Interviewer: The target is a nucleotidyltransferase from an unclassified Candidatus Aminicenantes, possibly a single domain: MEKALQVIEEIPRRGVIKAYAIGGGIAATYYIEPVLTYDLDIFFIPAKEGVDVLAPIYEYARERGFSPQAESILIEGFPVQFIPAYNDLIREAVENASLLKYRDVEAKVVTAEYLAAIALQTGRAKDRERVISLLEEADIDRTVFDRILQSFGLAEKFKKLEKQLHEE

The starting design is an 82-residue minibinder: DKEKLEKYLEEVEKYEKEIYKADENSDNDNVGYLFSIFLKSYAIFQLKLYQYKNGEISYEEFIYIIEAFIAFFKYLLKLMRQ

A model of the two together, with the target as the first chain:
């Protein structure tokens, strides 16, 4: 993990991408009790607009000897999926990411508030569980979270989730 | 030819944008699942485009590949809008 994160930190410094943040299950482990996960999801802001926004990452991987593996790139033994910031919520999450430590390595990580909002937007059962866990176990700033919900039209989705919790 | 390929690339970009929008407008578990399939498939498509541009696969091979991805993305979008 540490070596993979060191490589990922190099990518924006080389101008291959504008910015990144760790998302998904690995980001969740910074704030809540870990669920077993091996995939490293990296949200990124592309350096250039276009059809093939992953091409600079593939070129960097080729130069470093890292192999693509379906939707991922195998970096230092870890499958890493690079996901472009495909909407304004993800872009804002990357732009407001926190610099956090994993052992001796610092990395940009999606904040608990944005991670909950992204999970709510995606709306799968696993993502709903993540929203609940973040609200119960992470130290979420509710003022920040509620502002994000309003900004991205997620308030009704959150009300539905709260209602479903009462029906259990 | 180059004109055919450019038209196909524009079509892929069109479906990509429509799929992102369809996911944003839905709170359905099935749409979320289909979107997760799209994210993986789109990354694979972009790998094939990169390989084509670097001469690792031929124009003829890539035309078959992009046509298959266009059909698949069109089908995914149709399902997401149901």
């Amino acid at each position: 993990m540490e070596k993979a994160l060191q490589v990922i930190e190099e990518i924006p410094r080389r101008g291959v991408i504008k910015a990144y943040a760790i998302g998904g299950g690995i980001a969740a482990t910074y704030y809540i009790e870990p669920v077993l996960t091996y995939d490293l999801d990296i949200f990124f802001i592309p350096a250039k607009e276009g059809v093939d926004v992953l091409a600079p990452i593939y070129e960097y991987a080729r130069e470093r000897g890292f192999s693509p593996q379906a939707e991922s790139i195998l970096i230092e033994g870890f499958p890493v999926q690079f996901i472009p910031a495909y909407n304004d919520l993800i872009r804002e999450a990357v732009e407001n990411a926190s610099l956090l430590k994993y052992r001796d390595v610092e990395a940009k990580v999606v904040t608990a508030e944005y991670l909950a909002a992204i999970a709510l937007q995606t709306g799968r059962a696993k993502d709903r569980e993540r929203v609940i866990s973040l609200l119960e176990e992470a130290d979420i700033d509710r003022t920040v979270f509620d502002r994000i919900l309003q900004s991205f039209g997620l308030a009704e989705k959150f009300k539905k989730l709260e209602k479903q919790l009462h029906e259990e | 030819d180059k004109e055919k390929l450019e038209k196909y690339l524009e079509e892929v970009e069109k479906y990509e944008k429509e799929i992102y929008k369809a996911d944003e407008n839905s709170d359905n578990d099935n749409v979320g699942y289909l979107f997760s399939i799209f994210l993986k498939s789109y990354a694979i498509f972009q790998l094939k485009l990169y390989q084509y541009k670097n001469g690792e696969i031929s124009y003829e091979e890539f035309i078959y590949i992009i046509e298959a991805f266009i059909a698949f993305f069109k089908y995914l979008l149709k399902l997401m809008r149901q």

How does it sit?

Designer: Every structure and outcome here is computed, with no experimental check. The binder's second helix runs along the target from V51 to E71 and also meets Y86. Its first helix touches target V51 and Y86, while the connecting loop and the second helix's start reach the target's basic R128, K157 and K160.

Interviewer: Binder L9, in the first helix, only grazes target V51. L9Q: keep or toss?

Designer: Toss; predicted binding is far worse, and the mutant has no reliable placement. So faint a contact hardly explains that, though leucine may also support the binder's fold.

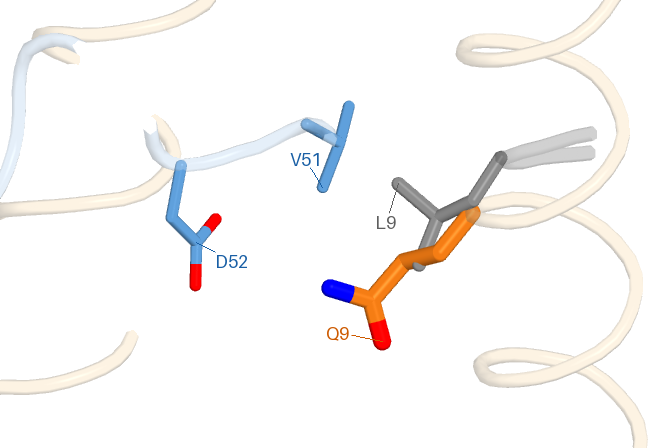
L9Q beside target V51 and D52, with the old side chain gray, the new one orange and target residues blue. Throughout, dashed lines are the polar contacts of just the one model drawn; only those that persist from model to model count as bonds in the text.

Interviewer: Binder A43, midway along the second helix, touches target E71 and hydrogen-bonds through its backbone to Y58. Would I regret ordering A43N?

Designer: No, predicted binding improves greatly, making this the incumbent. Asparagine retains those contacts, reaches target L54 and hydrogen-bonds to the backbone of E71 and F82. It probably fills space that alanine leaves empty.

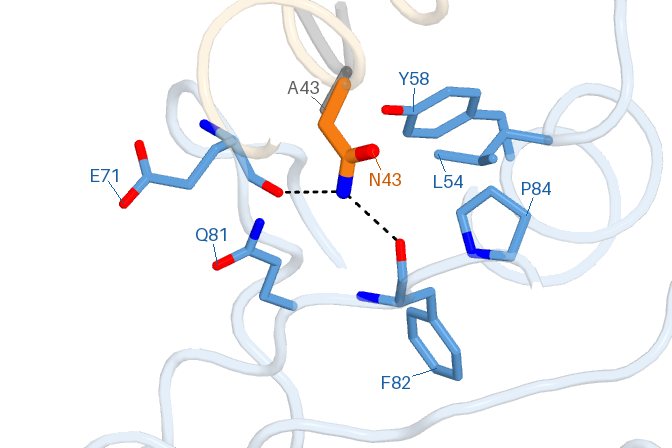
A43N among target L54, Y58, E71 and F82.

Interviewer: On that helix, F35 rests against target Y86, K40 against E71, and L47 against Y58 and P68. Is binding worse or better with F35L, K40R and L47T?

Designer: Much worse, as modelled. L35 and R40 keep their partners, and T47 touches target P68 and hydrogen-bonds to Y58 and the A70 backbone. Binder S36 gains a hydrogen bond to target R124, but E24 loses one to target N87, and N43 to target Y58. Reduced hydrophobic coverage may be the cost, though no mutation can be singled out.

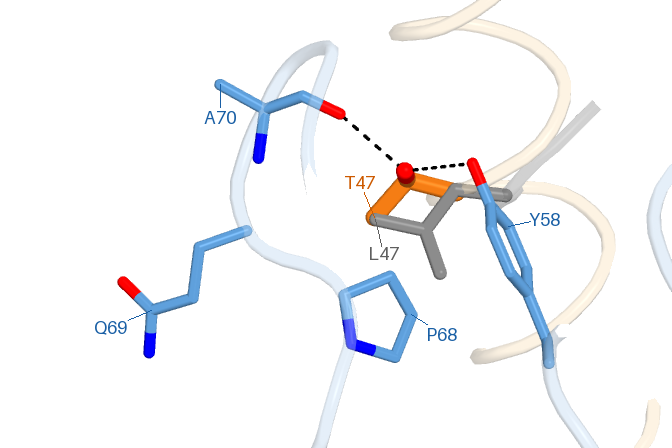
L47T near target Y58, P68 and A70.

Interviewer: D29, at the second helix's start, forms a salt bridge with target R128. Does D29P damage the interface?

Designer: No, predicted binding benefits, and this becomes the incumbent. Proline lies against target R124 and R128, while binder D23, E24 and D27 gain contacts with target K157, Q121 and K160, respectively. Proline suits a helix's first turn and may steady the neighboring loop.

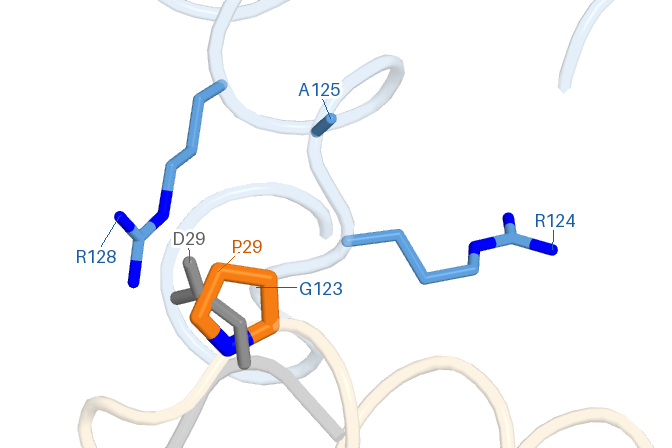
D29P beside target R124 and R128.

Interviewer: Second-helix L49 nestles against target V51 and D52. How would affinity compare with L49Y?

Designer: Predicted affinity is lower than the incumbent's. Tyrosine touches the same residues, but binder L9 loses target V51 and binder Y33 loses target R124. The bulky ring may nudge the binder out of position.

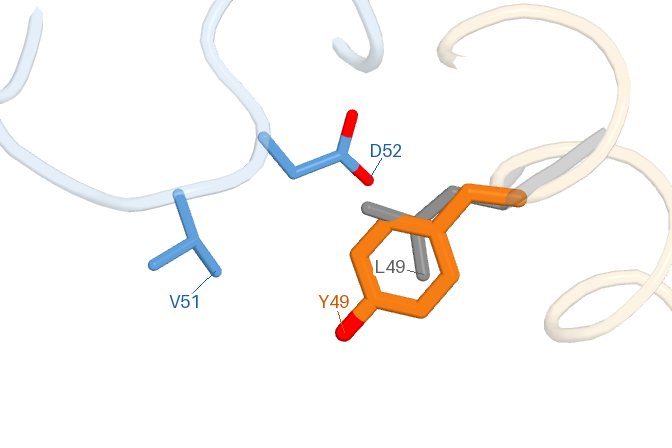
L49Y beside target V51 and D52.

Interviewer: First-helix D23 hydrogen-bonds through its backbone to target K157. Does D23N raise, lower or preserve binding?

Designer: It preserves predicted binding, so the incumbent stays. Asparagine bonds to the backbone of target Q121 instead, plausibly an even trade.

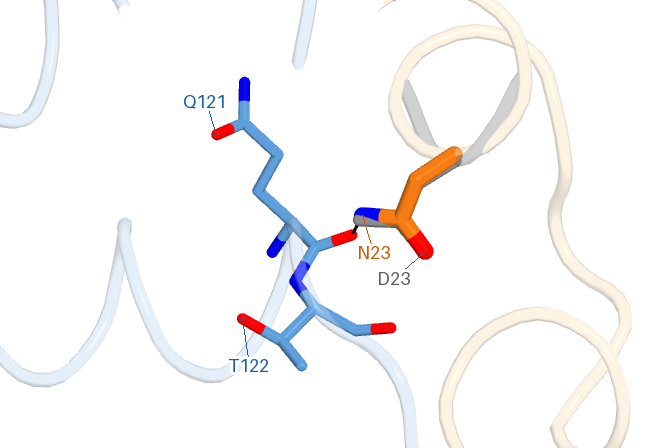
D23N near target Q121 and T122.

Interviewer: Second-helix Y33 leans on target R124. Keep or toss Y33Q?

Designer: Either; predicted binding is about the same, and Y33 stays. Glutamine also meets the arginine, suggesting the ring is dispensable.

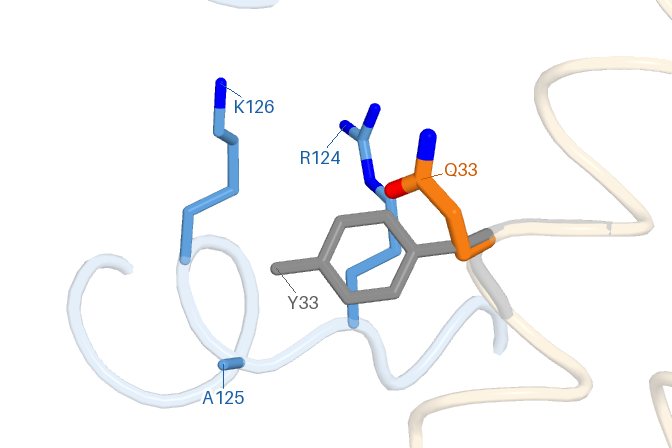
Y33Q near target R124, A125 and K126.

Interviewer: D23 still has its bond to target K157. On the second helix, S36 touches target R124, and N54 has no lasting partner. Would I regret combining D23N, S36V and N54K?

Designer: No, predicted binding improves, and the incumbent takes all three. N23 skims target Q121, T122 and K157, and V36 stays against R124. K54 forms a salt bridge with target E59, despite the like-charged R62 nearby, and binder Y50 gains a hydrogen bond to that arginine. Since D23N alone is neutral, the bridge or valine's nonpolar surface may matter more, but neither is isolated.

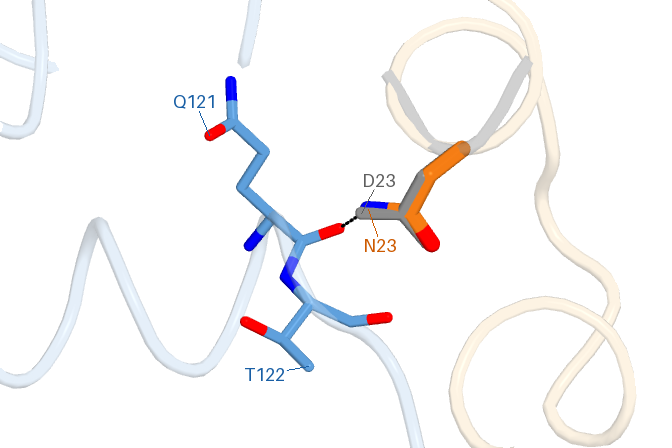
D23N beside target Q121 and T122.

Interviewer: L9 now sits against target V51. Second-helix Y50 covers target A55, Y58 and E59, hydrogen-bonding to E59 and R62. Worse or better with L9A and Y50Q?

Designer: Far worse in the prediction, with no dependable binding arrangement. Both mutations remove hydrophobic bulk, and either could be responsible.

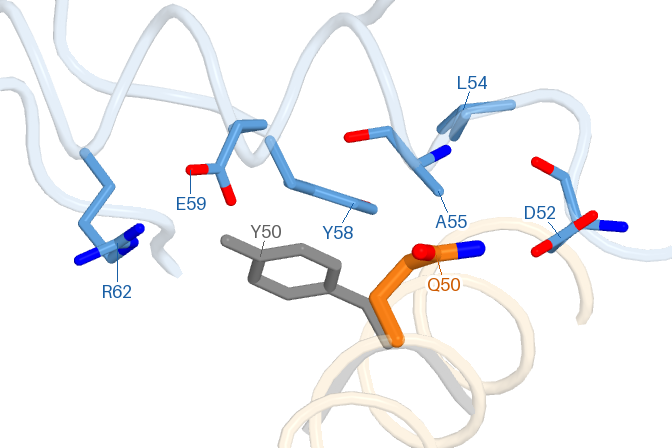
Y50Q laid onto the earlier design's pose, near target A55, Y58, E59 and R62.

Interviewer: First-helix Y20 contacts target Y86, while binder F62, in the third helix, has no steady partner. Do Y20I and F62H damage the interface?

Designer: No, binding is expected to benefit, and both join the incumbent. Isoleucine still meets target Y86, and histidine stays off the interface. The contacts explain neither the gain nor which mutation supplies it.

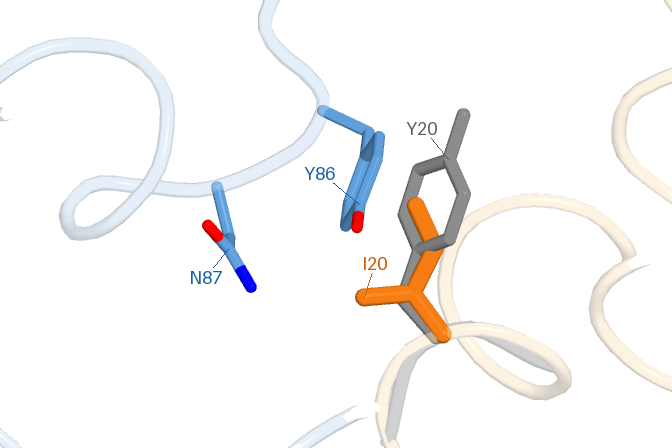
Y20I beside target Y86 and N87.

Interviewer: In the second helix, F45 touches target V51, and K53 forms a salt bridge with target D52. Q46 lies against target D52 and L54 and hydrogen-bonds to the backbone of V51, V53 and L54. How would affinity compare with F45Y, Q46V and K53S?

Designer: Predicted affinity is far lower, and the mutant's placement is uncertain. Valine's side chain cannot make those hydrogen bonds, serine lacks the charge, and tyrosine brings a hydroxyl to a nonpolar contact. Any of these could contribute.

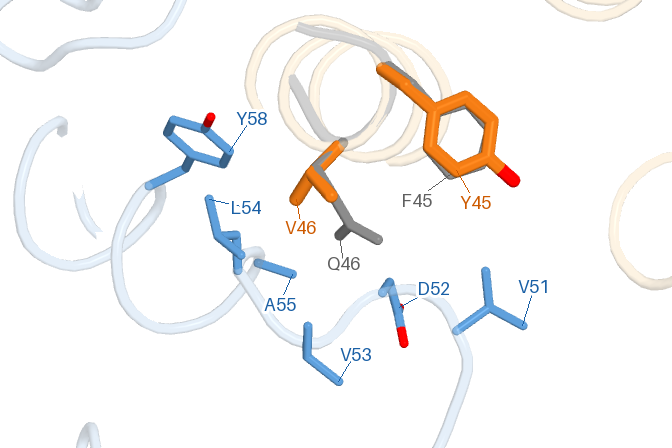
Q46V and F45Y laid onto the earlier design's pose, near target V51, D52, V53 and L54.

Interviewer: First-helix E13 touches target V51, Y33 touches R124, and N43 has its contacts with target L54, Y58, E71 and F82. Do E13Q, Y33E and N43L raise, lower or preserve binding?

Designer: They preserve computed binding, so none is adopted. Q13 and E33 keep their partners, while binder Q46 loses target D52. L43 fits against target L54, E71 and F82 and retains the backbone bond to Y58. Filling this space may matter more than asparagine's side-chain hydrogen bonds, although the other mutations could mask a difference.

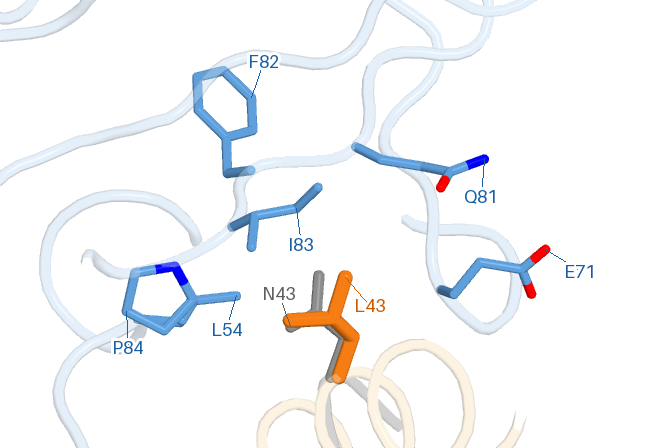
N43L among target L54, E71 and F82.

Interviewer: Second-helix I44 rests against target A70 and E71. I44L: keep or toss?

Designer: Either; predicted binding hardly moves, and I44 stays. Leucine touches only target A70, so this residue's contact with E71 seems expendable.

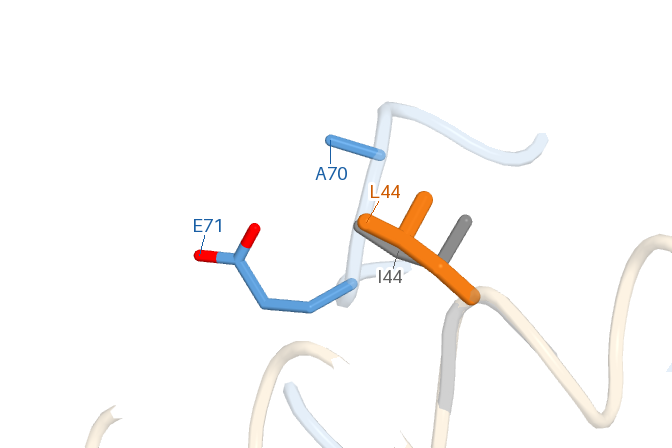
I44L beside target A70 and E71.

Interviewer: Binder Q51, also on the second helix, makes no lasting target contact. Would I regret Q51E?

Designer: Not really; predicted binding is about level, and the incumbent stands. Glutamate finds no partner either, which probably explains it. Binder Y50 settles against target R62, and binder K54 is no longer close to that like charge, without evident benefit.

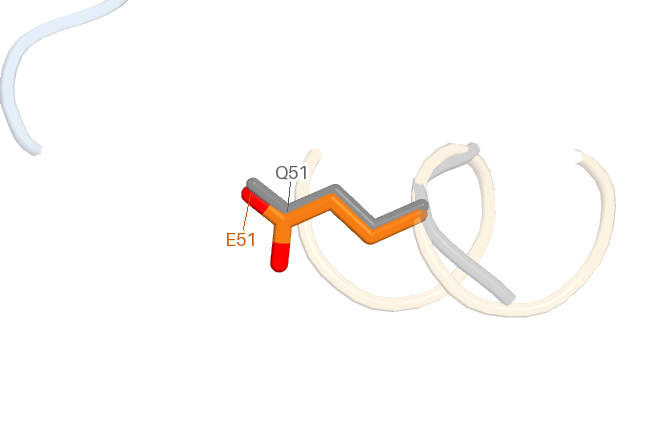
Q51E, with no target residue close enough to be drawn.

Interviewer: First-helix E10 and second-helix S41 lack steady partners, and I44 touches target A70 and E71. Worse or better with E10K, S41A and I44L?

Designer: Neither, by prediction, so nothing carries forward. K10 and A41 remain off the interface and L44 again meets only target A70, consistent with tolerant positions.

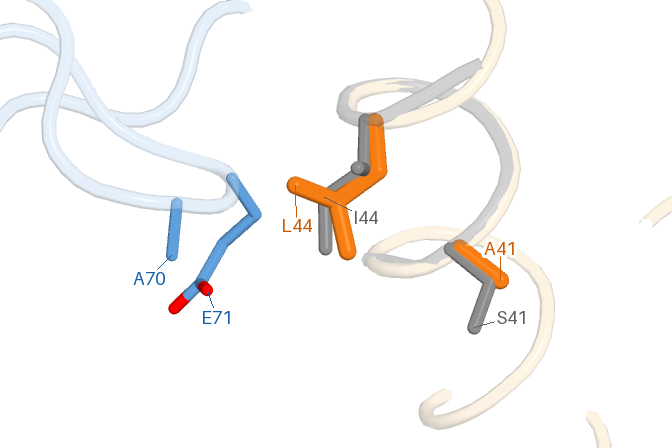
I44L and S41A, shown with target A70 and E71.

Interviewer: L9 contacts target V51, and third-helix K78 has no regular partner. Do L9I and K78N damage the interface?

Designer: No, predicted binding holds, and the incumbent remains. I9 still meets target V51, while N78 makes no steady contact. Given the glutamine result, position 9 seems to need hydrophobic character more than an exact shape.

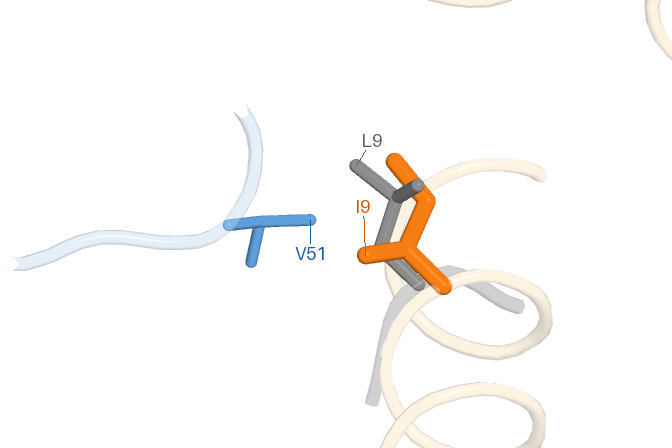
L9I beside target V51.

Interviewer: Which design is best overall?

Designer: The one carrying Y20I, D23N, D29P, S36V, A43N, N54K and F62H. Its modelled interface is confident, and its predicted binding is far better than the start's. Its sequence is: DKEKLEKYLEEVEKYEKEIIKANENSDNPNVGYLFVIFLKSYNIFQLKLYQYKKGEISYEEHIYIIEAFIAFFKYLLKLMRQ

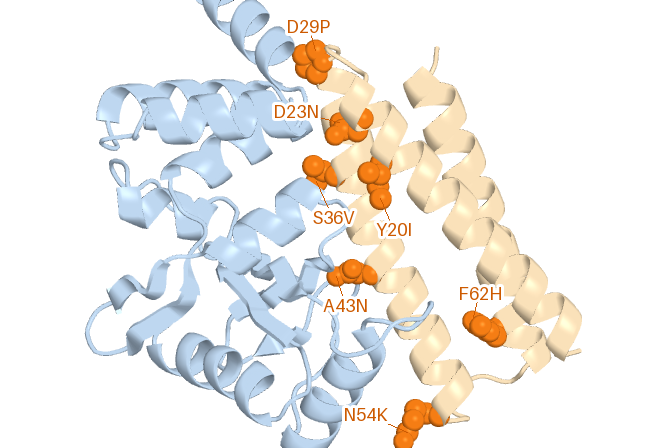
The final complex, with the target pale blue, the binder pale orange and side chains that differ from the start as orange spheres.

Interviewer: What does this target want from a binder?

Designer: The predictions favor a second helix with asparagine, or perhaps leucine, at 43, filling the space by target L54, E71 and F82. They favor proline at binder 29 against the target's arginines, and leucine or isoleucine at 9 and leucine at 49 around target V51.

On evidence from combined mutations, they favor keeping binder Q46 to hydrogen-bond with the target backbone, L47 and Y50 to cover target Y58, F35 and F45 for nonpolar contact, and lysines at 53 and 54 opposite target D52 and E59. Binder positions 33, 44 and 51 tolerate the substitutions tried. The predictions argue against glutamine at 9, tyrosine at 49 and, less certainly, shrinking the side chains at 46, 47 and 50.